# Side-chain replacements in a nanobody against a peptidase M15A domain protein

The target was a peptidase M15A C-terminal domain-containing protein from an Ignavibacteriales bacterium, possibly one domain of it: MLENLKNKLDYYKITNFTIDEITMGRIIPEQLLWNILPTIRVLQELRSKYDKPIFIESSYRSPSYNKLVKGKKKSLHLDFNAFDFTVKDKEDLTSLFLQLDIWDKEYHFQFLPKAGSMGIGFYENRFIHLDTRATLKRISPARW

The binder began as this 112-residue nanobody: EVQLVESGGGLVQAGGSLRLSCVASGITLRNRILAWYRQPPGNERDWVATILKGRTKYADSVKGRFTVSRDNAKNTLYLQMNSLEPEDTATYYCWDFWNKIWGQGTLVTVSS

Here is the predicted structure of the unmutated complex.
């Protein structure tokens, strides 16, 4: 199961994130496994441009874990479509947020369904939430 | 060679306004992530505002009082500072995020 995900990561040349980083050691339901692919492709391009480490702090959340951490009921983390990520130099997060926002608005990622396919949340000096919610037919774009 | 040069700093009374400029050379400002930072005397450098293609974010401490803008024809980034307070006293720097280039700074002193 994870071997198939690993093969897809290799195919899309996801070189800066391991399977363990992407899953954070969680057991991913088989039907959700592919939902992360568009989102990791976006994150990989951001990582390549940034050329400094990006740390994934949250990815898949089971329904019970999502409730435990008081996550939203319709969180894209429940669908294995979202990352919360951060960087060492927290002040850089504003620039990374704006870059993602402009890329989404300008339809830079043509493998996504449309311009404005992403959910992006900005948590100043903490982390960024990133999802590709339009690939799951959720209302998009979303910003917070 | 890429350079950022700030200007427009000076002494101003509390409640006053100033407009800072950051003139870029060696790059065009269009499509660049640009930011203003400030360093109060004896303190660390603080983020103020960031702009990319007219999209902006502001630190809470300046929101509603400061406006960042860009004039692509003049290759210049601006920071309009209104309702200045003594706590805004700092050296102000512009920053090109992707090129990792700081300007030399311009001093703003707000007297009460």
């Amino acid at each position: 199961m994870l071997e198939n995900l690993k093969n897809k990561l290799d195919y899309y040349k996801i070189t800066n994130f391991t399977i363990d980083e992407i899953t954070m050691g969680r057991i991913i339901p088989e039907q959700l496994l592919w939902n992360i692919l568009p989102t990791i492709r976006v994150l990989q391009e951001l990582r390549s441009k940034y050329d400094k480490p990006i740390f994934i702090e949250s990815s898949y959340r089971s329904p019970s874990y999502n409730k435990l951490v008081k996550g939203k009921k319709k969180s894209l983390h429940l669908d294995f479509n979202a990352f919360d990520f951060t960087v060492k130099d927290k002040e850089d997060l504003t620039s990374l947020f704006l870059q993602l926002d402009i890329w989404d608005k300008e339809y830079h990622f043509q493998f996504l369904p449309k311009a404005g396919s992403m959910g992006i949340g900005f948590y100043e000096n903490r982390f960024i939430h990133l999802d590709t919610r339009a690939t799951l037919k959720r209302i998009s774009p979303a910003r917070w | 060679e890429v350079q950022l040069v700030e200007s427009g700093g000076g002494l101003v009374q509390a409640g006053g306004s100033l407009r800072l400029s950051c003139v870029a050379s060696g790059i065009t400002l269009r499509n660049r992530i640009l930011a203003w930072y400030r360093q109060p005397p004896g303190n660390e450098r603080d983020w103020v505002a960031t702009i990319l293609k007219g999209r902006t974010k502001y630190a809470d401490s300046v929101k509603g009082r400061f406006t960042v803008s860009r004039d692509n024809a003049k290759n210049t980034l601006y920071l309009q500072m209104n309702s200045l307070e003594p706590e805004d006293t700092a050296t102000y720097y512009c920053w090109d995020f992707w090129n990792k280039i700081w300007g030399q700074g311009t001093l703003v002193t707000v007297s009460s």

The site was mostly helical, comprising target K49 and Y50 and much of the stretch from E91 to E106. Strand residue F122 and loop residues K52 and E124 completed it. Numbering ran sequentially along each chain, without an antibody scheme.

All structures and outcomes here were predicted by computer, and none was tested in the laboratory. Each mutant was compared with the parent sequence, meaning the best design up to that point. The starting nanobody had no reliable placement on the target, so its residues had no assignable contacts.

1. The mutant I33F/T50R/R55Y put an aromatic ring in CDR1 and, within CDR2, moved a positive charge from position 55 to 50. It was inferior by the score. Its placement remained uncertain, leaving no contacts to explain the decline.

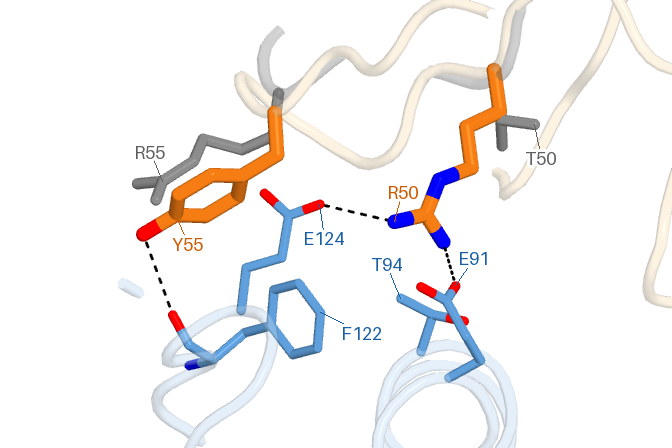
T50R and R55Y near target E91, T94, F122 and E124, with the old binder laid onto the new pose (old side chains gray, new ones orange, target blue). Here and below, any dashes link polar atoms that lie close in one sampled model; only those that persist from model to model count as bonds in the text.

2. T56F/K57L/W98N made two CDR2 positions hydrophobic and exchanged a large CDR3 ring for a small amide. The score placed this mutant below the parent sequence. No dependable binding geometry emerged, and the three effects could not be separated.

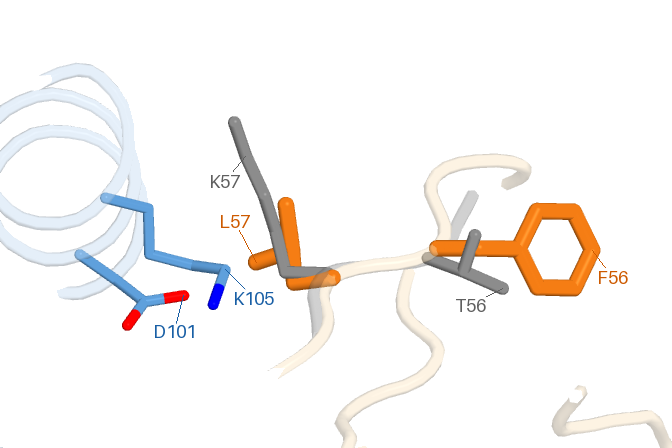
T56F and K57L with target D101 and K105, the old binder superposed on the new pose.

3. F97K replaced a phenyl ring in CDR3 with a flexible, positively charged chain. By the score, the lysine was inferior. Neither version was placed reliably, so any preference for a nonpolar residue here was only an inference.

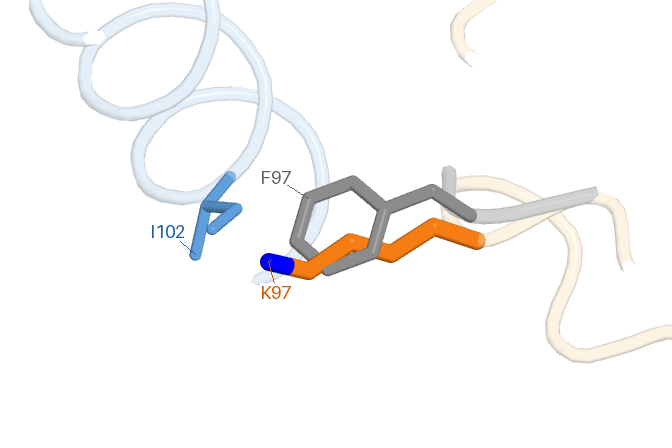
F97K and target I102, with the old binder overlaid on the new pose.

4. T50G/R55F/F97L removed one CDR2 side chain, made another aromatic, and put leucine in place of the CDR3 phenylalanine. This combination proved inferior by the score. The model again failed to settle on an interface, and no single replacement could be blamed.

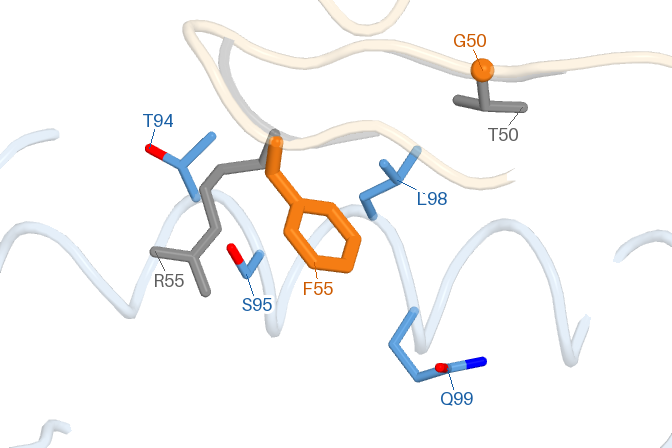
T50G and R55F beside target T94, S95, L98 and Q99, the old binder fitted to the new pose.

5. I33Y/I51V/W98Y touched all three CDRs, introducing two tyrosines and shortening an isoleucine. The parent sequence remained superior by the score. Tyrosine can both pack and form hydrogen bonds, but no trustworthy contacts appeared for either ring.

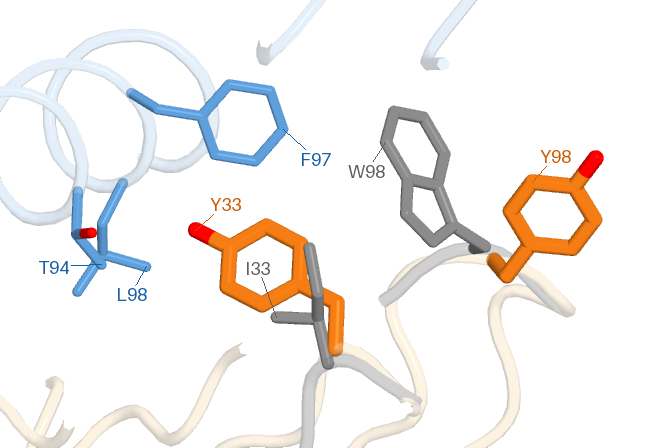
I33Y and W98Y with target T94, F97 and L98, the old binder superposed on the new pose.

6. T50A/I51V/R55Y trimmed two neighboring CDR2 residues and traded arginine for tyrosine. The result was inferior by the score, with the docking still unresolved. Every mutant so far with a ring at binder position 55 had declined, although each carried other changes too.

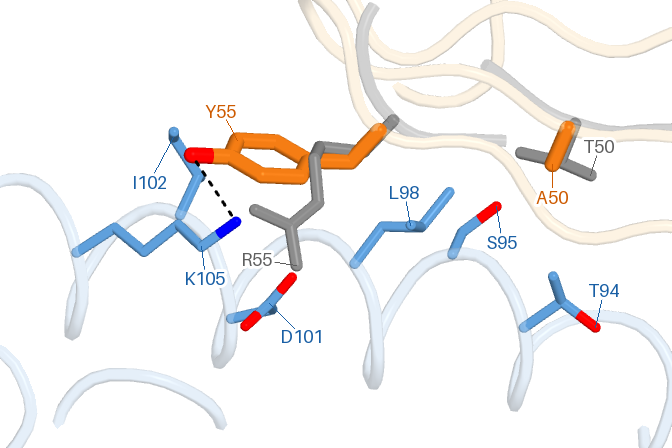
T50A and R55Y near target T94, L98, D101, I102 and K105.

7. R55S/W98D/K100R shortened the CDR2 arginine to serine, made the CDR3 tryptophan acidic, and exchanged one basic residue for another. Judged by the score, it was inferior to the parent sequence. Its orientation was too uncertain to suggest a cause.

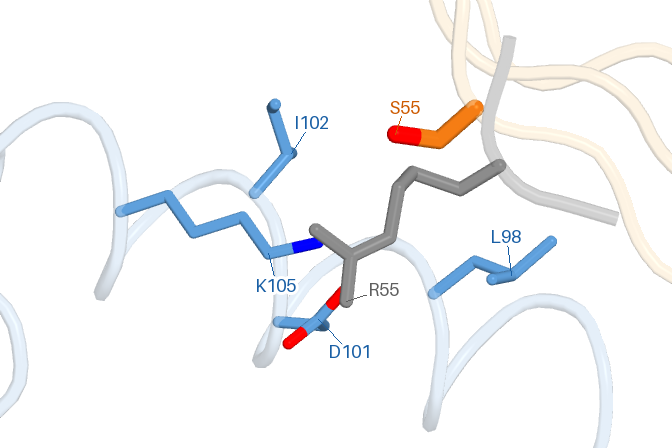
R55S beside target L98, D101, I102 and K105.

8. K53R/K57L/W98N kept one CDR2 charge, removed another, and put asparagine in place of the CDR3 tryptophan. The score rated it inferior, and no credible interface formed. It shared K57L/W98N with mutant 2, which cast suspicion on that pair without distinguishing between them.

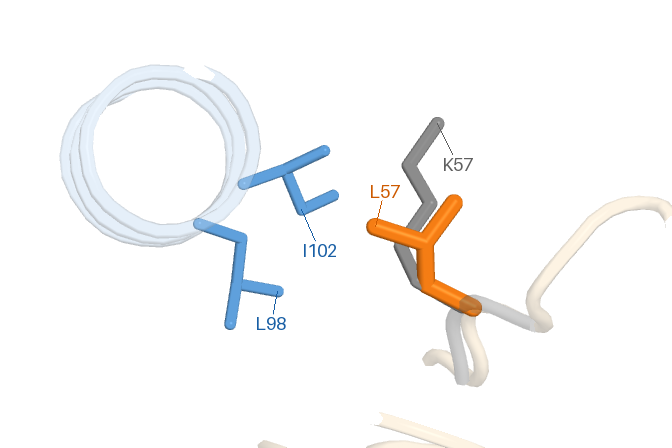
K57L with target L98 and I102, the old binder overlaid on the new pose.

9. F97R placed a guanidinium group, flat like a ring but charged, where the CDR3 phenyl had been. This mutant was inferior by the score and also lacked a reliable placement. Both basic residues tried alone at this position had thus fallen short of phenylalanine.

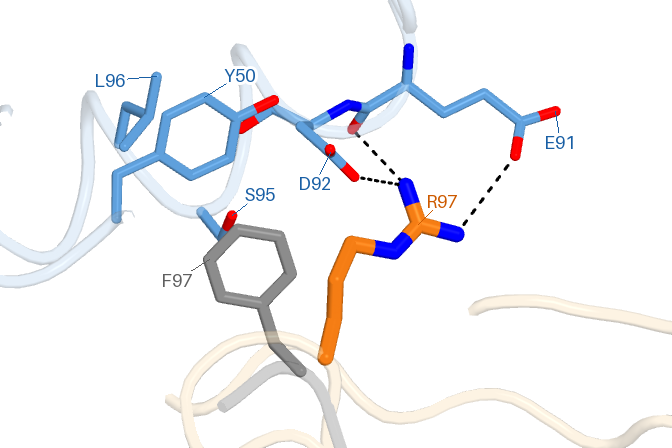
F97R among target Y50, E91, D92, S95 and L96.

10. K100R changed only a CDR3 lysine, as yet without assignable contacts, to arginine. It was superior by the score and became the parent sequence. The nanobody now had a defined pose, with its R100 close to target K52. That pairing of like charges did not explain the gain, though arginine's broader hydrogen-bonding group may have helped. The same replacement had been present in mutant 7, where R55S/W98D apparently outweighed it.

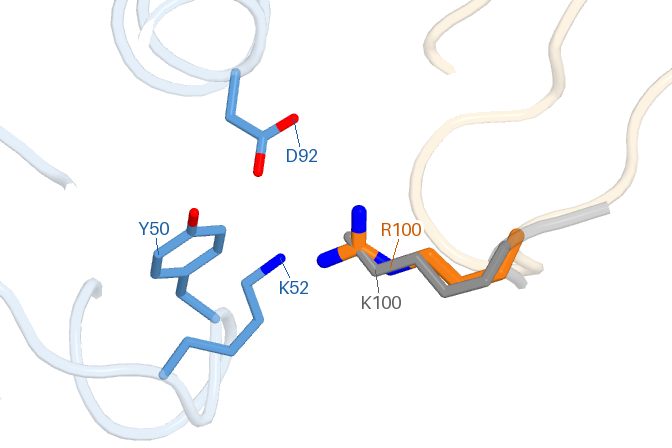
K100R near target Y50, K52 and D92.

11. T50V/L52F/R100L altered three binder residues at the interface. T50 had rested against target T94 and L98, L52 had packed against target L98 and I102, and R100 had lain near target K52. The mutant was far inferior by the score, and the defined pose was lost. A ring at binder position 52 may have crowded the helix, or the loss of the arginine may have been decisive; the combination left this open.

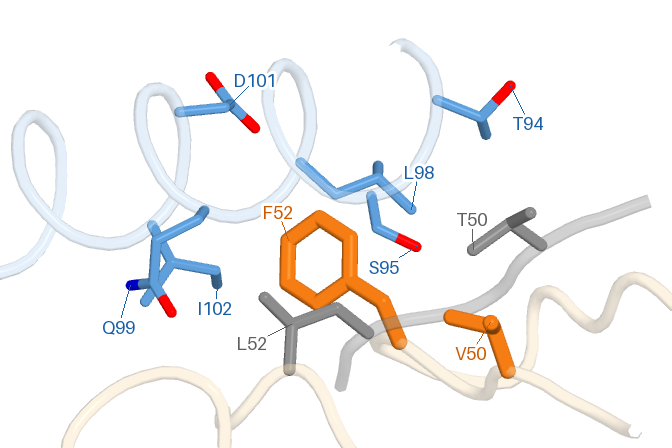
T50V and L52F facing target T94, S95, L98, Q99, D101 and I102.

12. F97V shrank the CDR3 residue that had nestled among target Y50, D92, S95 and L96. By the score it was greatly inferior to the parent sequence, and the binder could no longer be placed reliably. Valine preserved hydrophobicity but probably lacked the reach and flat face needed to meet all four residues.

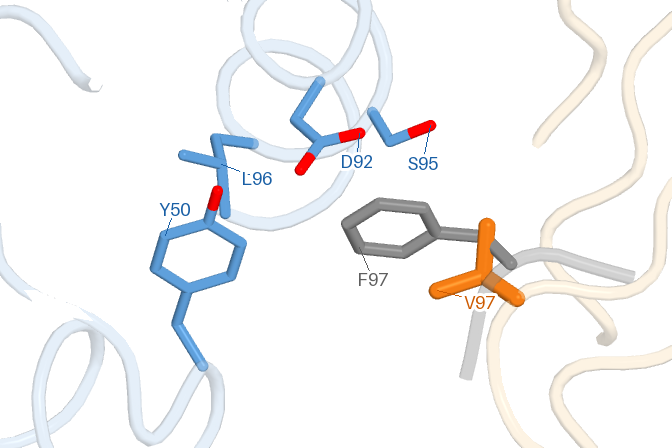
F97V with target Y50, D92, S95 and L96, the mutant laid onto the earlier design's pose.

13. F97W enlarged the same side chain, whose phenyl ring had contacted target Y50, D92, S95 and L96. This too was far inferior by the score and had no dependable pose. Aromatic character was evidently insufficient. With smaller, larger and charged residues all faring worse, the site appeared to select for the particular size and shape of phenylalanine.

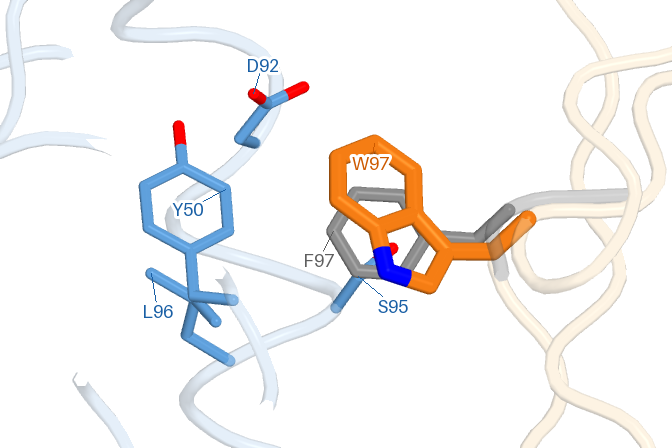
F97W against target Y50, D92, S95 and L96, the mutant superposed on the earlier design's pose.

14. W98N removed an indole that had packed against target K49, Y50 and Q99 and formed a hydrogen bond with Q99. The parent sequence was superior by a wide margin in the score, and the mutant lost its defined placement. Asparagine can donate a hydrogen bond, but it is short and offers little packing surface. The broad ring therefore seemed important, consistent with the earlier mutants that lacked it.

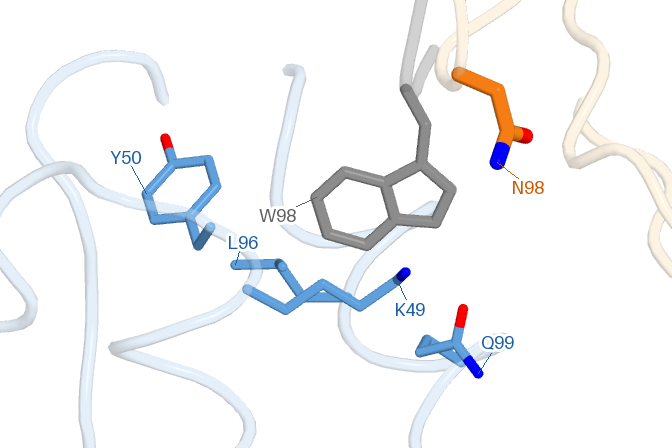
W98N with target K49, Y50, L96 and Q99, the mutant overlaid on the earlier design's pose.

15. R32A/G54D/N99R changed one residue in each CDR, none of which had made steady contact with the target. The mutant was far superior by the score and became the parent sequence, retaining R100. Binder D54 only grazed target I102, while A32 and R99 still had no steady partners.

    Elsewhere, binder L52 gained contact with target Q99. Three binder-to-target contacts disappeared: Y37 with E91, W47 with E124, and T50 with T94. These shifts did not readily explain so large a gain. An indirect effect on loop shape or charge distribution was plausible, but no one replacement could be credited.

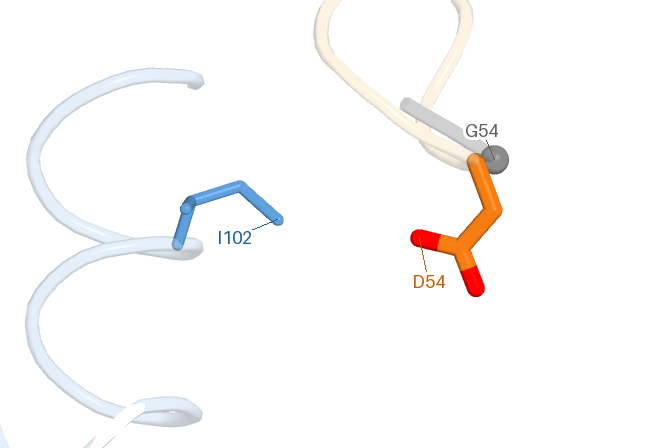
G54D beside target I102.

16. T50A removed the hydroxyl and methyl groups from a CDR2 residue that had packed against target L98. It was inferior by the score. The alanine merely brushed target T94 and L98, suggesting that threonine's extra bulk had filled useful space. Binder Y37 and W47 regained their contacts with target E91 and E124, respectively, but this was evidently not enough to compensate.

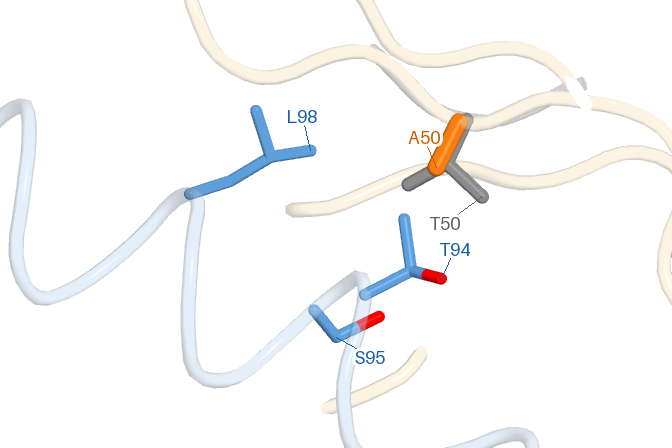
T50A near target T94, S95 and L98.

17. L52I moved the branch point of a CDR2 side chain that had lain across target L98, Q99 and I102. The score marked the isomer as inferior. Isoleucine kept the contacts with target L98 and I102 but lost Q99. Since size and hydrophobicity hardly changed, leucine's shape probably suited the helix surface better.

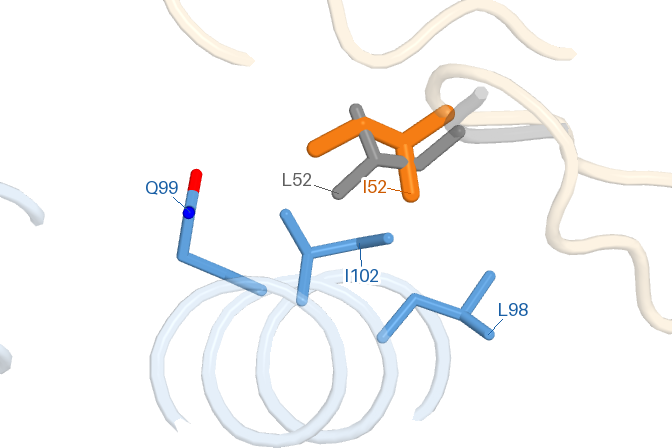
L52I against target L98, Q99 and I102.

18. L29I made the same isomeric exchange in CDR1, at a residue with no steady target contact. The two designs were about equivalent by the score, and the parent sequence was kept. The isoleucine also stayed clear of the target, which probably explained why branching mattered less here than at binder position 52.

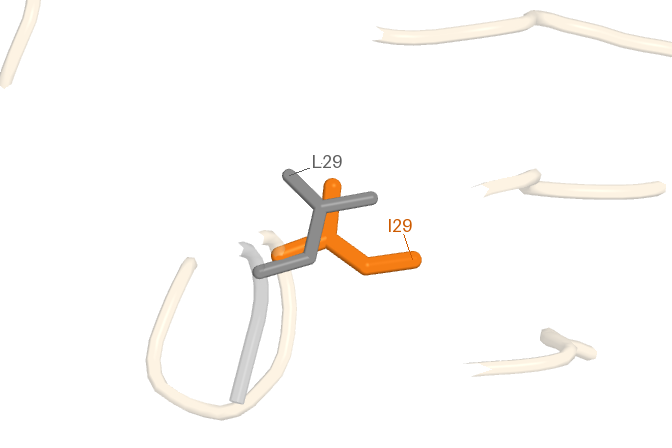
L29I, with no target residue near enough to be drawn.

The best design was mutant 15, which carried R32A/G54D/N99R/K100R relative to the start: EVQLVESGGGLVQAGGSLRLSCVASGITLRNAILAWYRQPPGNERDWVATILKDRTKYADSVKGRFTVSRDNAKNTLYLQMNSLEPEDTATYYCWDFWRRIWGQGTLVTVSS

It was far superior to the starting nanobody by the score, although its predicted interface was only moderately confident.

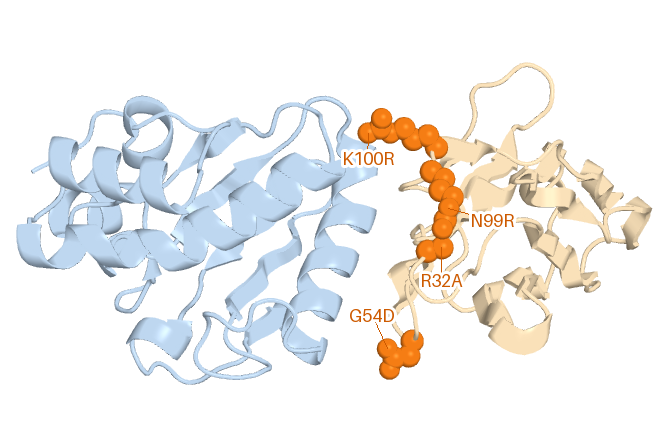
The final complex, with the target pale blue, the binder pale orange and the side chains that differ from the start as orange spheres.

The predictions favored a nanobody with two well-fitted CDR3 rings. Phenylalanine at binder position 97 sat among target Y50, D92, S95 and L96. Tryptophan at 98 covered target K49, Y50 and Q99 and hydrogen-bonded to Q99. Arginine was preferred to lysine at binder position 100 and, in the final model, bonded to the backbone of target Y50 despite the nearby K52. In CDR2, leucine at 52 and threonine at 50 covered target L98, with the leucine also reaching Q99 and I102.

Long basic side chains lined the rest of the modelled site. Binder K53 formed a salt bridge with target E106, and binder R55 formed one with target D101 despite lying near target K105. Binder K57 packed against target T94, F97, L98 and F122, while binder I33 and framework W47 met target S95 and T94, respectively. None of these five was replaced alone, so their individual importance remained uncertain.

The predictions argued against resizing or charging binder F97, reducing W98 to a small polar residue, trimming T50 or changing the branching of L52. They favored preserving that close-fitting core together with R32A/G54D/N99R, a set that helped while making almost no direct contact with the target.